# Substitutions in a minibinder against a NifU family protein

The target is a NifU family protein from Saprospirales, and the sequence used here may be a single domain of it.

Target sequence: MSTAEKNDLLQKIDTALNDVRPHLKVDGGNVEVVDITDDNIVKIKWVGTCVNCNMSEMTMRAGIEQTLRNKIPEIQSVEAINGLTIQNHP

The site is mostly helical. One stretch of the target supplies V20, H23, L24 and V26, and another runs from M58 to R69, mixing methionines and small residues with polar and charged side chains. A loop from N52 to S56 completes the surface.

The starting minibinder, 91 residues long: SSEMEEFYNKIIEMAKAGKDIPTIAFHLRGFVYFFLQNVKSLEELEEFKEILEKMKEVLKEYLSEENLKKMLKIYKEIEEELAYYEEKLKQ

Backbone model:
Amino acid sequence: MSTAEKNDLLQKIDTALNDVRPHLKVDGGNVEVVDITDDNIVKIKWVGTCVNCNMSEMTMRAGIEQTLRNKIPEIQSVEAINGLTIQNHP
Amino acid sequence: SSEMEEFYNKIIEMAKAGKDIPTIAFHLRGFVYFFLQNVKSLEELEEFKEILEKMKEVLKEYLSEENLKKMLKIYKEIEEELAYYEEKLKQ
Repeated sequence: MSTAEKNDLLQKIDTALNDVRPHLKVDGGNVEVVDITDDNIVKIKWVGTCVNCNMSEMTMRAGIEQTLRNKIPEIQSVEAINGLTIQNHP
Repeated sequence: SSEMEEFYNKIIEMAKAGKDIPTIAFHLRGFVYFFLQNVKSLEELEEFKEILEKMKEVLKEYLSEENLKKMLKIYKEIEEELAYYEEKLKQ
């Protein structure tokens, strides 16, 4: 896909992520879209530190994937480029 | 499995902490989606259904009547999706 088409799709994905962000922010986390491949694999980056978060990274990635695919059916899958940072509050 | 135990504990802990229903639902639906992508047998599906039922009974102890009503509507949607996948696995 062209650079302009890719940037437009990335902006649509970022907007769609706003449905997820309130649920992540409850625990101090957030997410950014960083890329989409020609095969429609969305690359995300975990942002922030998940305080007292017990949910697995795989479960959160899956929830994001379900949300994005419901809004943008051509998305194939979601992959994270980094690990989720978890901090237990003393 | 350890992922199943972690999922169970997270949902119950969110209810005990008073997290709102939309947040609890996001995590519950996310795990259901993850499980269904990886389920290989009717036995695994039945085990998951039993865990969801056990969780539902425990949630009754921690949620208000209003929040439990909202949560049970979410459970109904999940149960319908599991029934669809059960039929798919039989074929």

All structures and binding effects described here are computed predictions, and none is an experimental measurement. Each candidate applies one or more substitutions to the working design, the best design so far, and is compared with it. At first this is the starting sequence, which has no reliable placement on the target.

## Candidate 1: E3H+E13L+Y33K

E3H+E13L+Y33K is predicted to be deleterious. It removes two acidic side chains from the binder's first helix and trades an aromatic ring in the second for a flexible lysine, making the net charge more positive. Neither version has a dependable pose, so contacts cannot explain the loss.

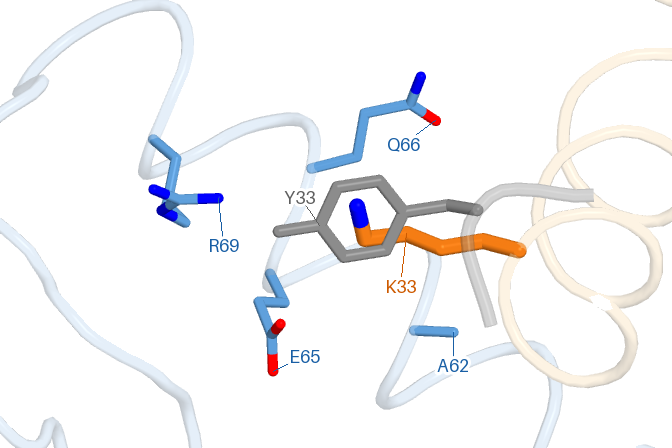
Y33K with target A62, E65, Q66 and R69, showing the old side chain in gray, the new one in orange and target residues in blue. Throughout, dashed lines are the polar contacts of just the one model drawn; the text goes by what most predictions agree on, which may be fewer bonds.

## Candidate 2: F26Q+Q37E

With F26Q+Q37E, the modelled interaction gets weaker. In binder helix 2, a hydrophobic ring becomes a polar amide and an amide becomes an acid. Both new groups are costly to bury, which may matter, although the placement remains uncertain.

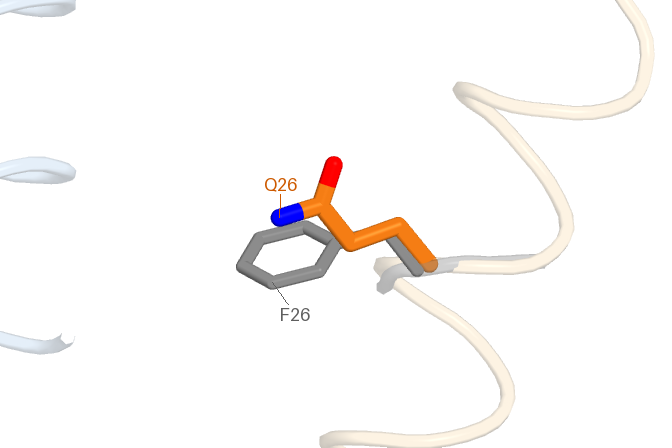
F26Q, with the old binder superimposed on the new pose and no target residue near enough to draw.

## Candidate 3: E6N+Q37R

E6N+Q37R is predicted to diminish binding. Binder helix 1 exchanges a glutamate for asparagine, a poorer helix former, while helix 2 gains a long, positive side chain. No trustworthy interface emerges to show which change is responsible.

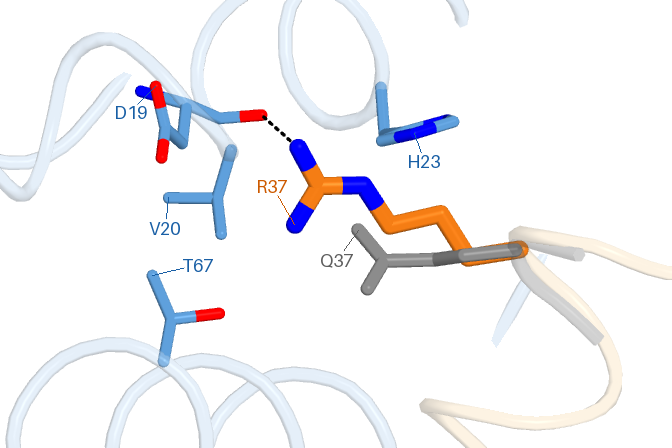
Q37R with target D19, V20, H23 and T67, the old binder overlaid on the new pose.

## Candidate 4: H27N+F31M+Y33Q

The predicted effect of H27N+F31M+Y33Q is deleterious. Three rings in binder helix 2 give way to two amides and a flexible methionine. Losing broad packing surfaces is a plausible cost, but there is no settled pose against which to check that idea.

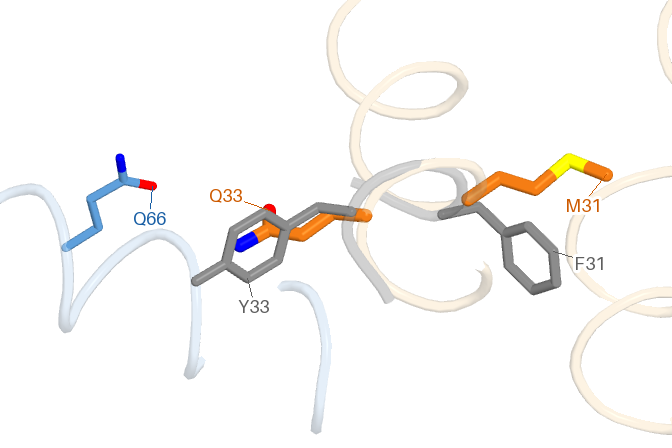
Y33Q and F31M with target Q66, the old binder superimposed on the new pose.

## Candidate 5: T23E+F26M+R29N

T23E+F26M+R29N weakens the modelled interaction. Along neighboring turns of helix 2, the binder gains a negative charge, loses a ring and gives up a positive charge. Its position on the target is still unresolved, and so is the cause.

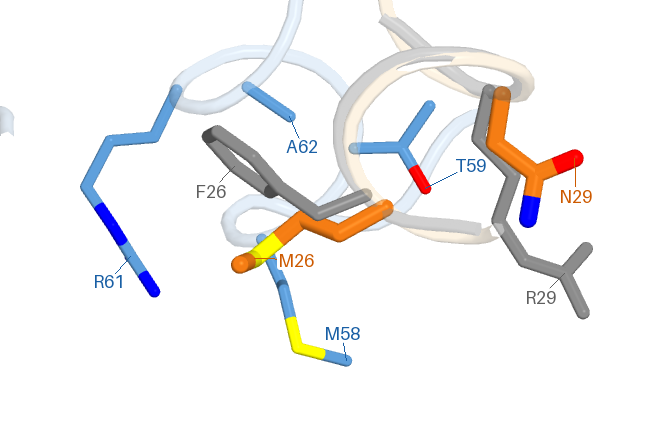
F26M and R29N with target M58, T59, R61 and A62, the old binder overlaid on the new pose.

## Candidate 6: T23H

T23H is predicted to be neutral. Early in binder helix 2, a small, branched threonine becomes an imidazole ring capable of both packing and hydrogen bonding. This alone does not give the binder a defined placement, and the substitution is not kept.

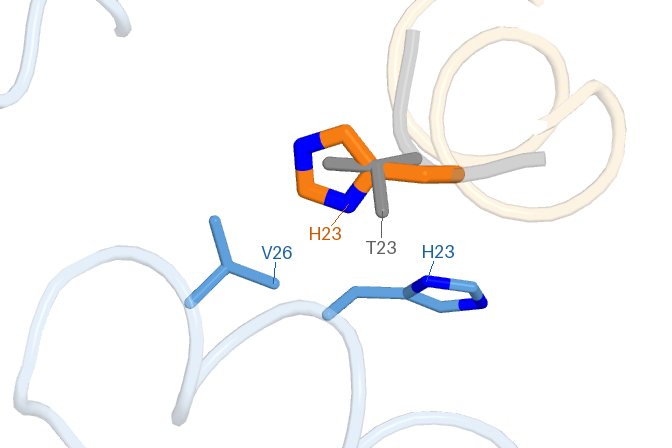
Binder T23H with target H23 and V26.

## Candidate 7: Q37D

Q37D is predicted to diminish binding. Aspartate is shorter than glutamine, negatively charged and less suited to a helix. Candidates carrying glutamate or arginine at this helix 2 position also fare worse, so a neutral amide may be preferable, though they include other changes and none offers reliable contacts.

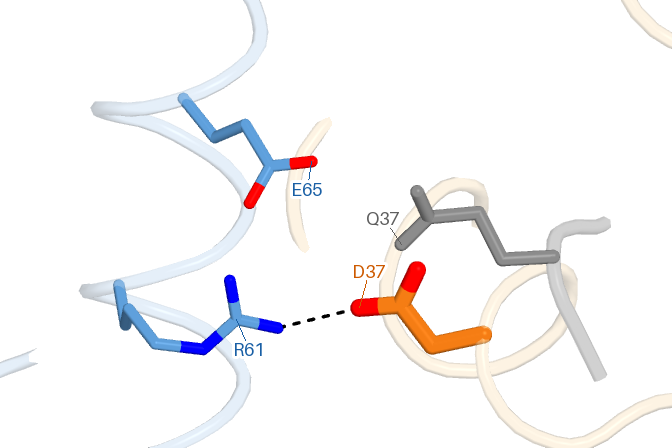
Q37D with target R61 and E65.

## Candidate 8: F26P+Y33L

For F26P+Y33L, the modelled interaction gets weaker. Binder helix 2 loses two aromatic rings and gains a proline, which cannot donate the backbone hydrogen bond that a helix relies on. Distortion is a reasonable guess, with no dependable pose to confirm it. The starting sequence remains the working design.

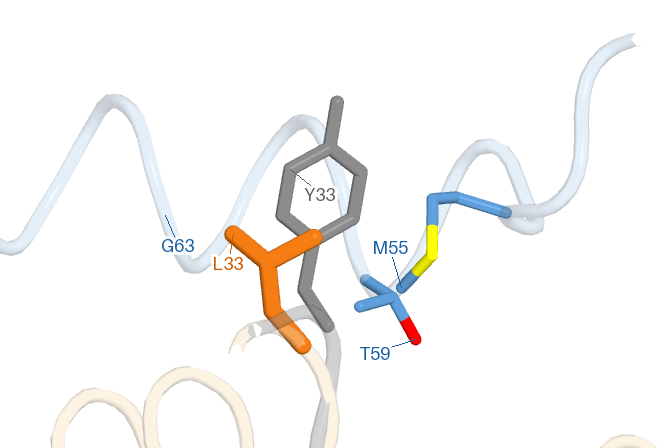
Y33L with target M55, T59 and G63, the old binder superimposed on the new pose.

## Candidate 9: E6M+T23H

E6M+T23H is predicted to be beneficial, and it becomes the working design. The binder, previously without a reliable placement, now has a defined one. Its M6, in helix 1, rests against target M55, while its H23, in helix 2, lies against target V26.

Methionine is a natural neighbor for another methionine, since both are flexible and nonpolar, whereas glutamate pays a price for leaving water. Because T23H alone is predicted to be neutral, adding E6M makes the difference here. Whether it needs the histidine is unknown, as E6M is not tested by itself.

The pose also shows what the unchanged residues do. Binder F26 sits against target V20, H23, M60 and G63, and binder F31 meets target M55, M58 and T59. Farther along helix 2, binder Y33 reaches the polar region around target E65 and R69.

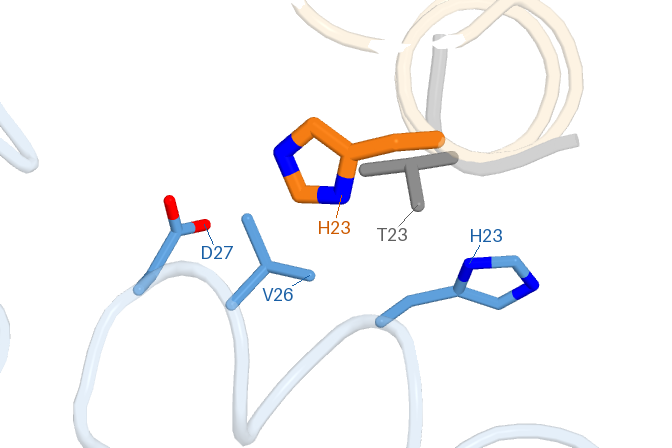
Binder T23H with target H23, V26 and D27.

## Candidate 10: E3P+F31M

E3P+F31M is predicted to be strongly deleterious. In the working design, binder E3 only grazes target M55, while binder F31 packs against target M55, M58 and T59. After the substitutions, the defined pose is gone. Methionine may be a poor replacement for a flat, rigid ring on this patch, and proline may disturb the start of helix 1, but their effects cannot be separated.

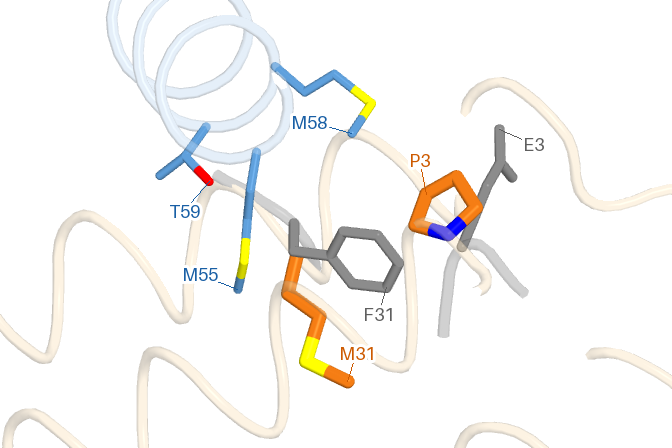
F31M and E3P with target M55, M58 and T59.

## Candidate 11: Q37R

On its own, Q37R is predicted to diminish binding. Binder Q37 lightly contacts target R69, and with arginine in its place the binder cannot be positioned reliably. Repulsion between the arginines is possible, but would not explain why aspartate also fares poorly in the starting design. A preference for an uncharged amide better fits all the variants here.

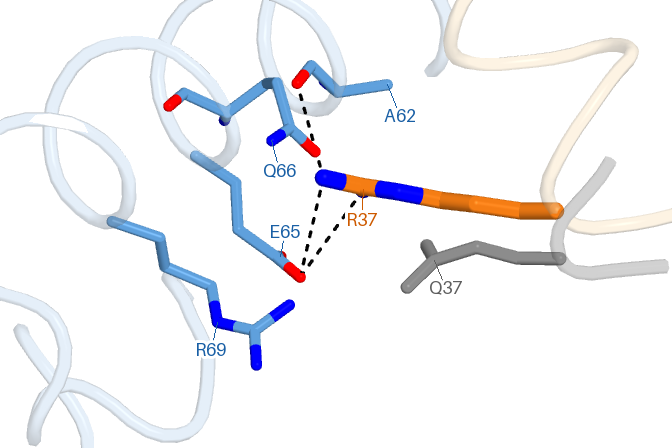
Q37R with target A62, E65, Q66 and R69.

## Candidate 12: E13R+K19Q+Y33W

With E13R+K19Q+Y33W, the modelled interaction gets much weaker. Beforehand, binder E13 has no persistent target contact, and the binder's loop residue K19 just brushes target V26. Binder Y33 does far more, lying against target A62, E65 and Q66 and hydrogen bonding to E65 and R69.

The candidate has no clear pose, and Y33W is the natural suspect. Tryptophan remains aromatic, but it is bulkier and lacks the hydroxyl that can both donate and accept hydrogen bonds. The two charge changes could also contribute.

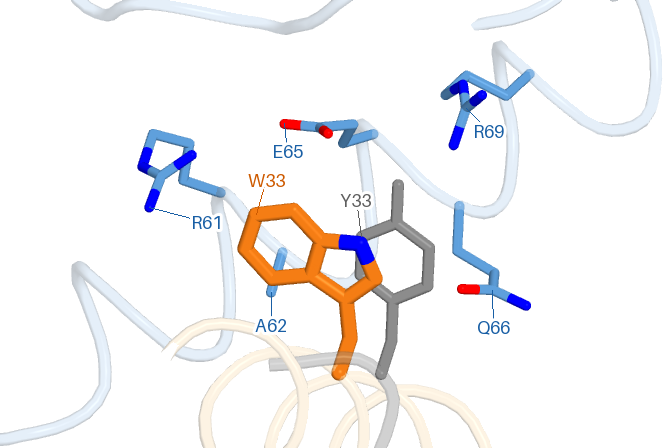
Y33W with target R61, A62, E65, Q66 and R69.

## Candidate 13: E3M

E3M is predicted to diminish binding sharply. Binder E3 makes only marginal contact with target M55, yet replacing it leaves the whole placement uncertain. The contacts do not explain so large an effect. Glutamate may help stabilize the helix's amino-terminal end, where negative charge is generally favorable. The same exchange that helps at binder position 6 does not transfer to a site one turn away.

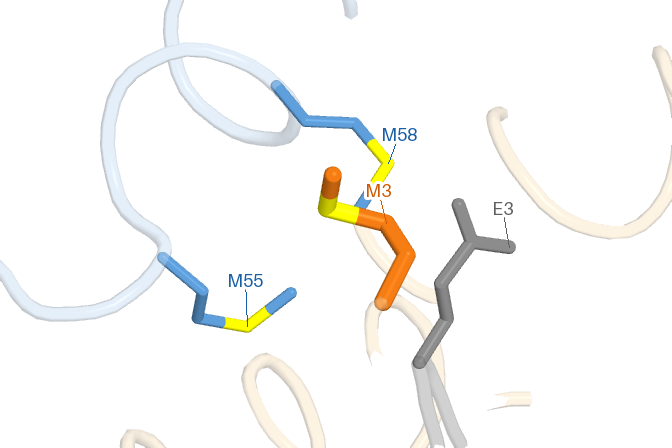
E3M with target M55 and M58, the variant overlaid on the earlier design's pose.

## Candidate 14: F7R+H23D+F31Q

The prediction for F7R+H23D+F31Q is strongly deleterious. Each original side chain packs against the target: binder F7 against target M55, binder H23 against target V26, and binder F31 against target M55, M58 and T59. Their replacements are charged or polar, and no reliable pose survives. These largely nonpolar surfaces probably offer such groups little compensation for lost water, although no single substitution can be blamed.

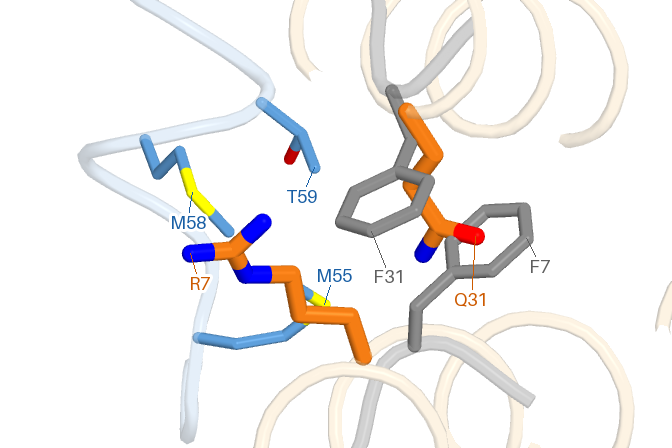
F31Q and F7R with target M55, M58 and T59, the variant superimposed on the earlier design's pose.

## Candidate 15: F26L+G30L

F26L+G30L greatly weakens the modelled interaction. In the working design, binder F26 fits against target V20, H23, M60 and G63, while binder G30 skims target T59, A62, G63 and Q66. With both leucines, the binder loses its defined placement.

Being hydrophobic is evidently not enough. Leucine offers less surface than phenylalanine at position 26 and far more bulk than glycine at position 30, where it may hold the helices apart. Either mismatch could account for the result.

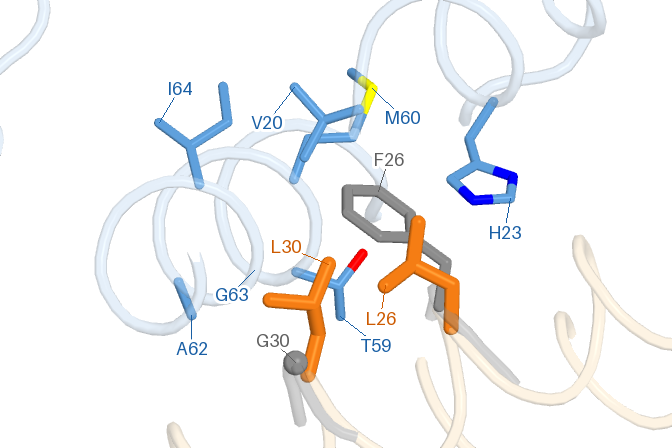
F26L and G30L with target V20, H23, T59, M60, A62, G63 and I64, the variant overlaid on the earlier design's pose.

## Candidate 16: H27W

H27W is predicted to boost binding, and it joins E6M+T23H in the working design. Binder H27, in helix 2, hydrogen bonds to target D27 and T59 and rests against target S56. Tryptophan gives up those interactions and instead packs against target H23, L24, M55 and M60. The large indole spans both stretches of the site, and the nonpolar surface it covers probably outweighs the lost hydrogen bonds.

The rest of the interface adjusts too. Binder Q37 gains hydrogen bonds to target R61 and E65, while binder M6, F26 and F31 lose their packing against target M55, M60 and M58, respectively. The predicted gain belongs to one substitution, but may reflect this whole rearrangement.

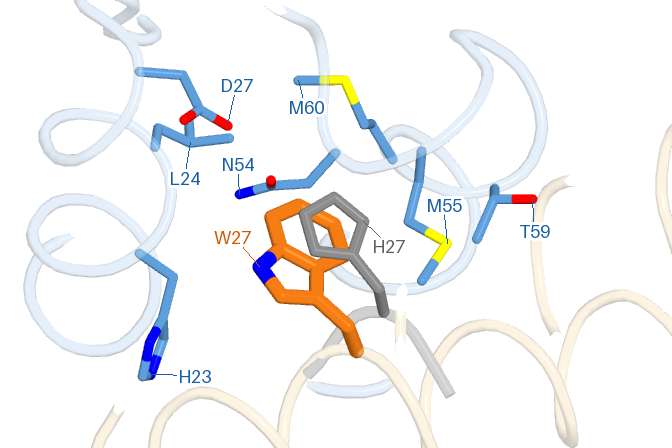
H27W with target H23, L24, D27, N54, M55, T59 and M60.

## Candidate 17: P22K+G30A+Y75F

P22K+G30A+Y75F is predicted to be strongly beneficial, and all three substitutions are carried forward. In helix 2, binder K22 grazes target H23 as the proline did, and binder A30 keeps glycine's light contact with target T59, A62, G63 and Q66. Binder position 75, in helix 4, has no lasting target contact with either ring. Elsewhere, binder Q37 loses its hydrogen bond to target R61.

These contacts do not explain the large gain, which may come from the binder's own fold. Alanine favors a helix more than glycine does, and may fit where leucine would crowd. Lysine frees the backbone from proline's constraints, and phenylalanine may improve internal packing. None of the three is tested alone, so the credit stays with the set.

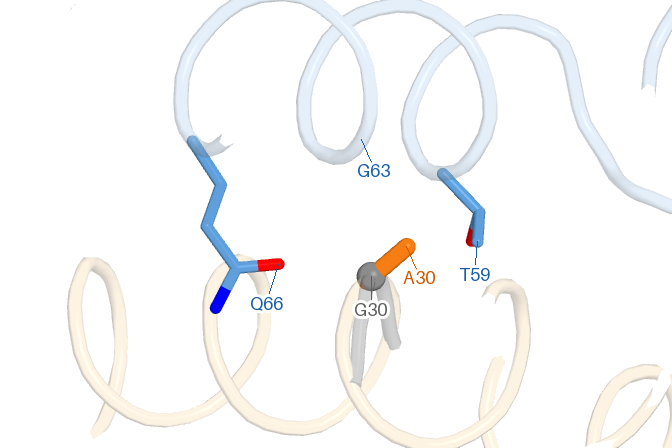
G30A with target T59, G63 and Q66.

## The final design

The best design overall is candidate 17, which carries E6M+P22K+T23H+H27W+G30A+Y75F. Its modelled interaction is much stronger than that of the starting design, and its interface is predicted with confidence.

Final sequence: SSEMEMFYNKIIEMAKAGKDIKHIAFWLRAFVYFFLQNVKSLEELEEFKEILEKMKEVLKEYLSEENLKKMLKIFKEIEEELAYYEEKLKQ

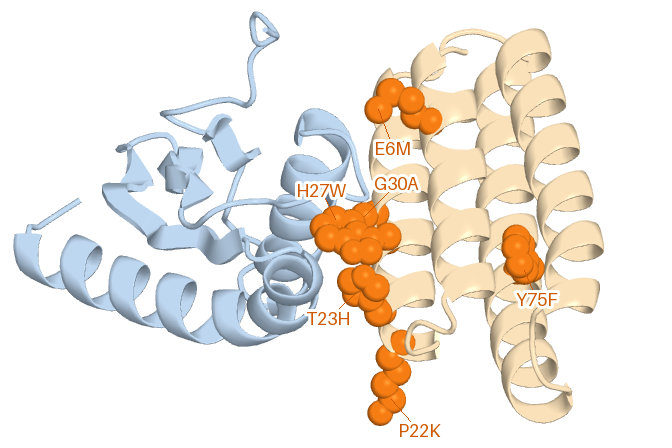
The whole final complex, with the target in pale blue, the binder in pale orange and side chains that differ from the start as orange spheres.

## What this target wants from a binder

The predictions favor an aromatic face on binder helix 2. Binder F26 covers target V20, H23 and G63, and the large ring of binder W27 reaches target H23, L24, M55, T59 and M60. Binder F31 and F34 extend the face to target T59 and M58, respectively. Among these rings, position 30 appears to need a small side chain, with alanine present in the best design.

The ends of that face favor side chains that can hydrogen bond. Binder H23 packs against target H23 and V26 and bonds to the target histidine. At the other end, binder Y33 combines ring packing with hydrogen bonds to target E65 and R69, and the neutral amide of binder Q37 also bonds to target E65.

Helix 1 covers the target loop. Binder E3 hydrogen bonds to target S56, binder K10 lies against target N54 and M55, and binder M14 meets target N54. The predictions support keeping glutamate at binder position 3, and they favor methionine at position 6 when it is introduced, although its packing against target M55 does not persist.

The clearest changes to avoid, each predicted to be deleterious alone, are methionine at binder position 3 and aspartate or arginine at position 37. With less certainty, because the evidence comes from combined substitutions, the predictions also disfavor replacing binder F26, F31 or Y33, putting charges at positions 7 and 23, and adding a bulky side chain at position 30.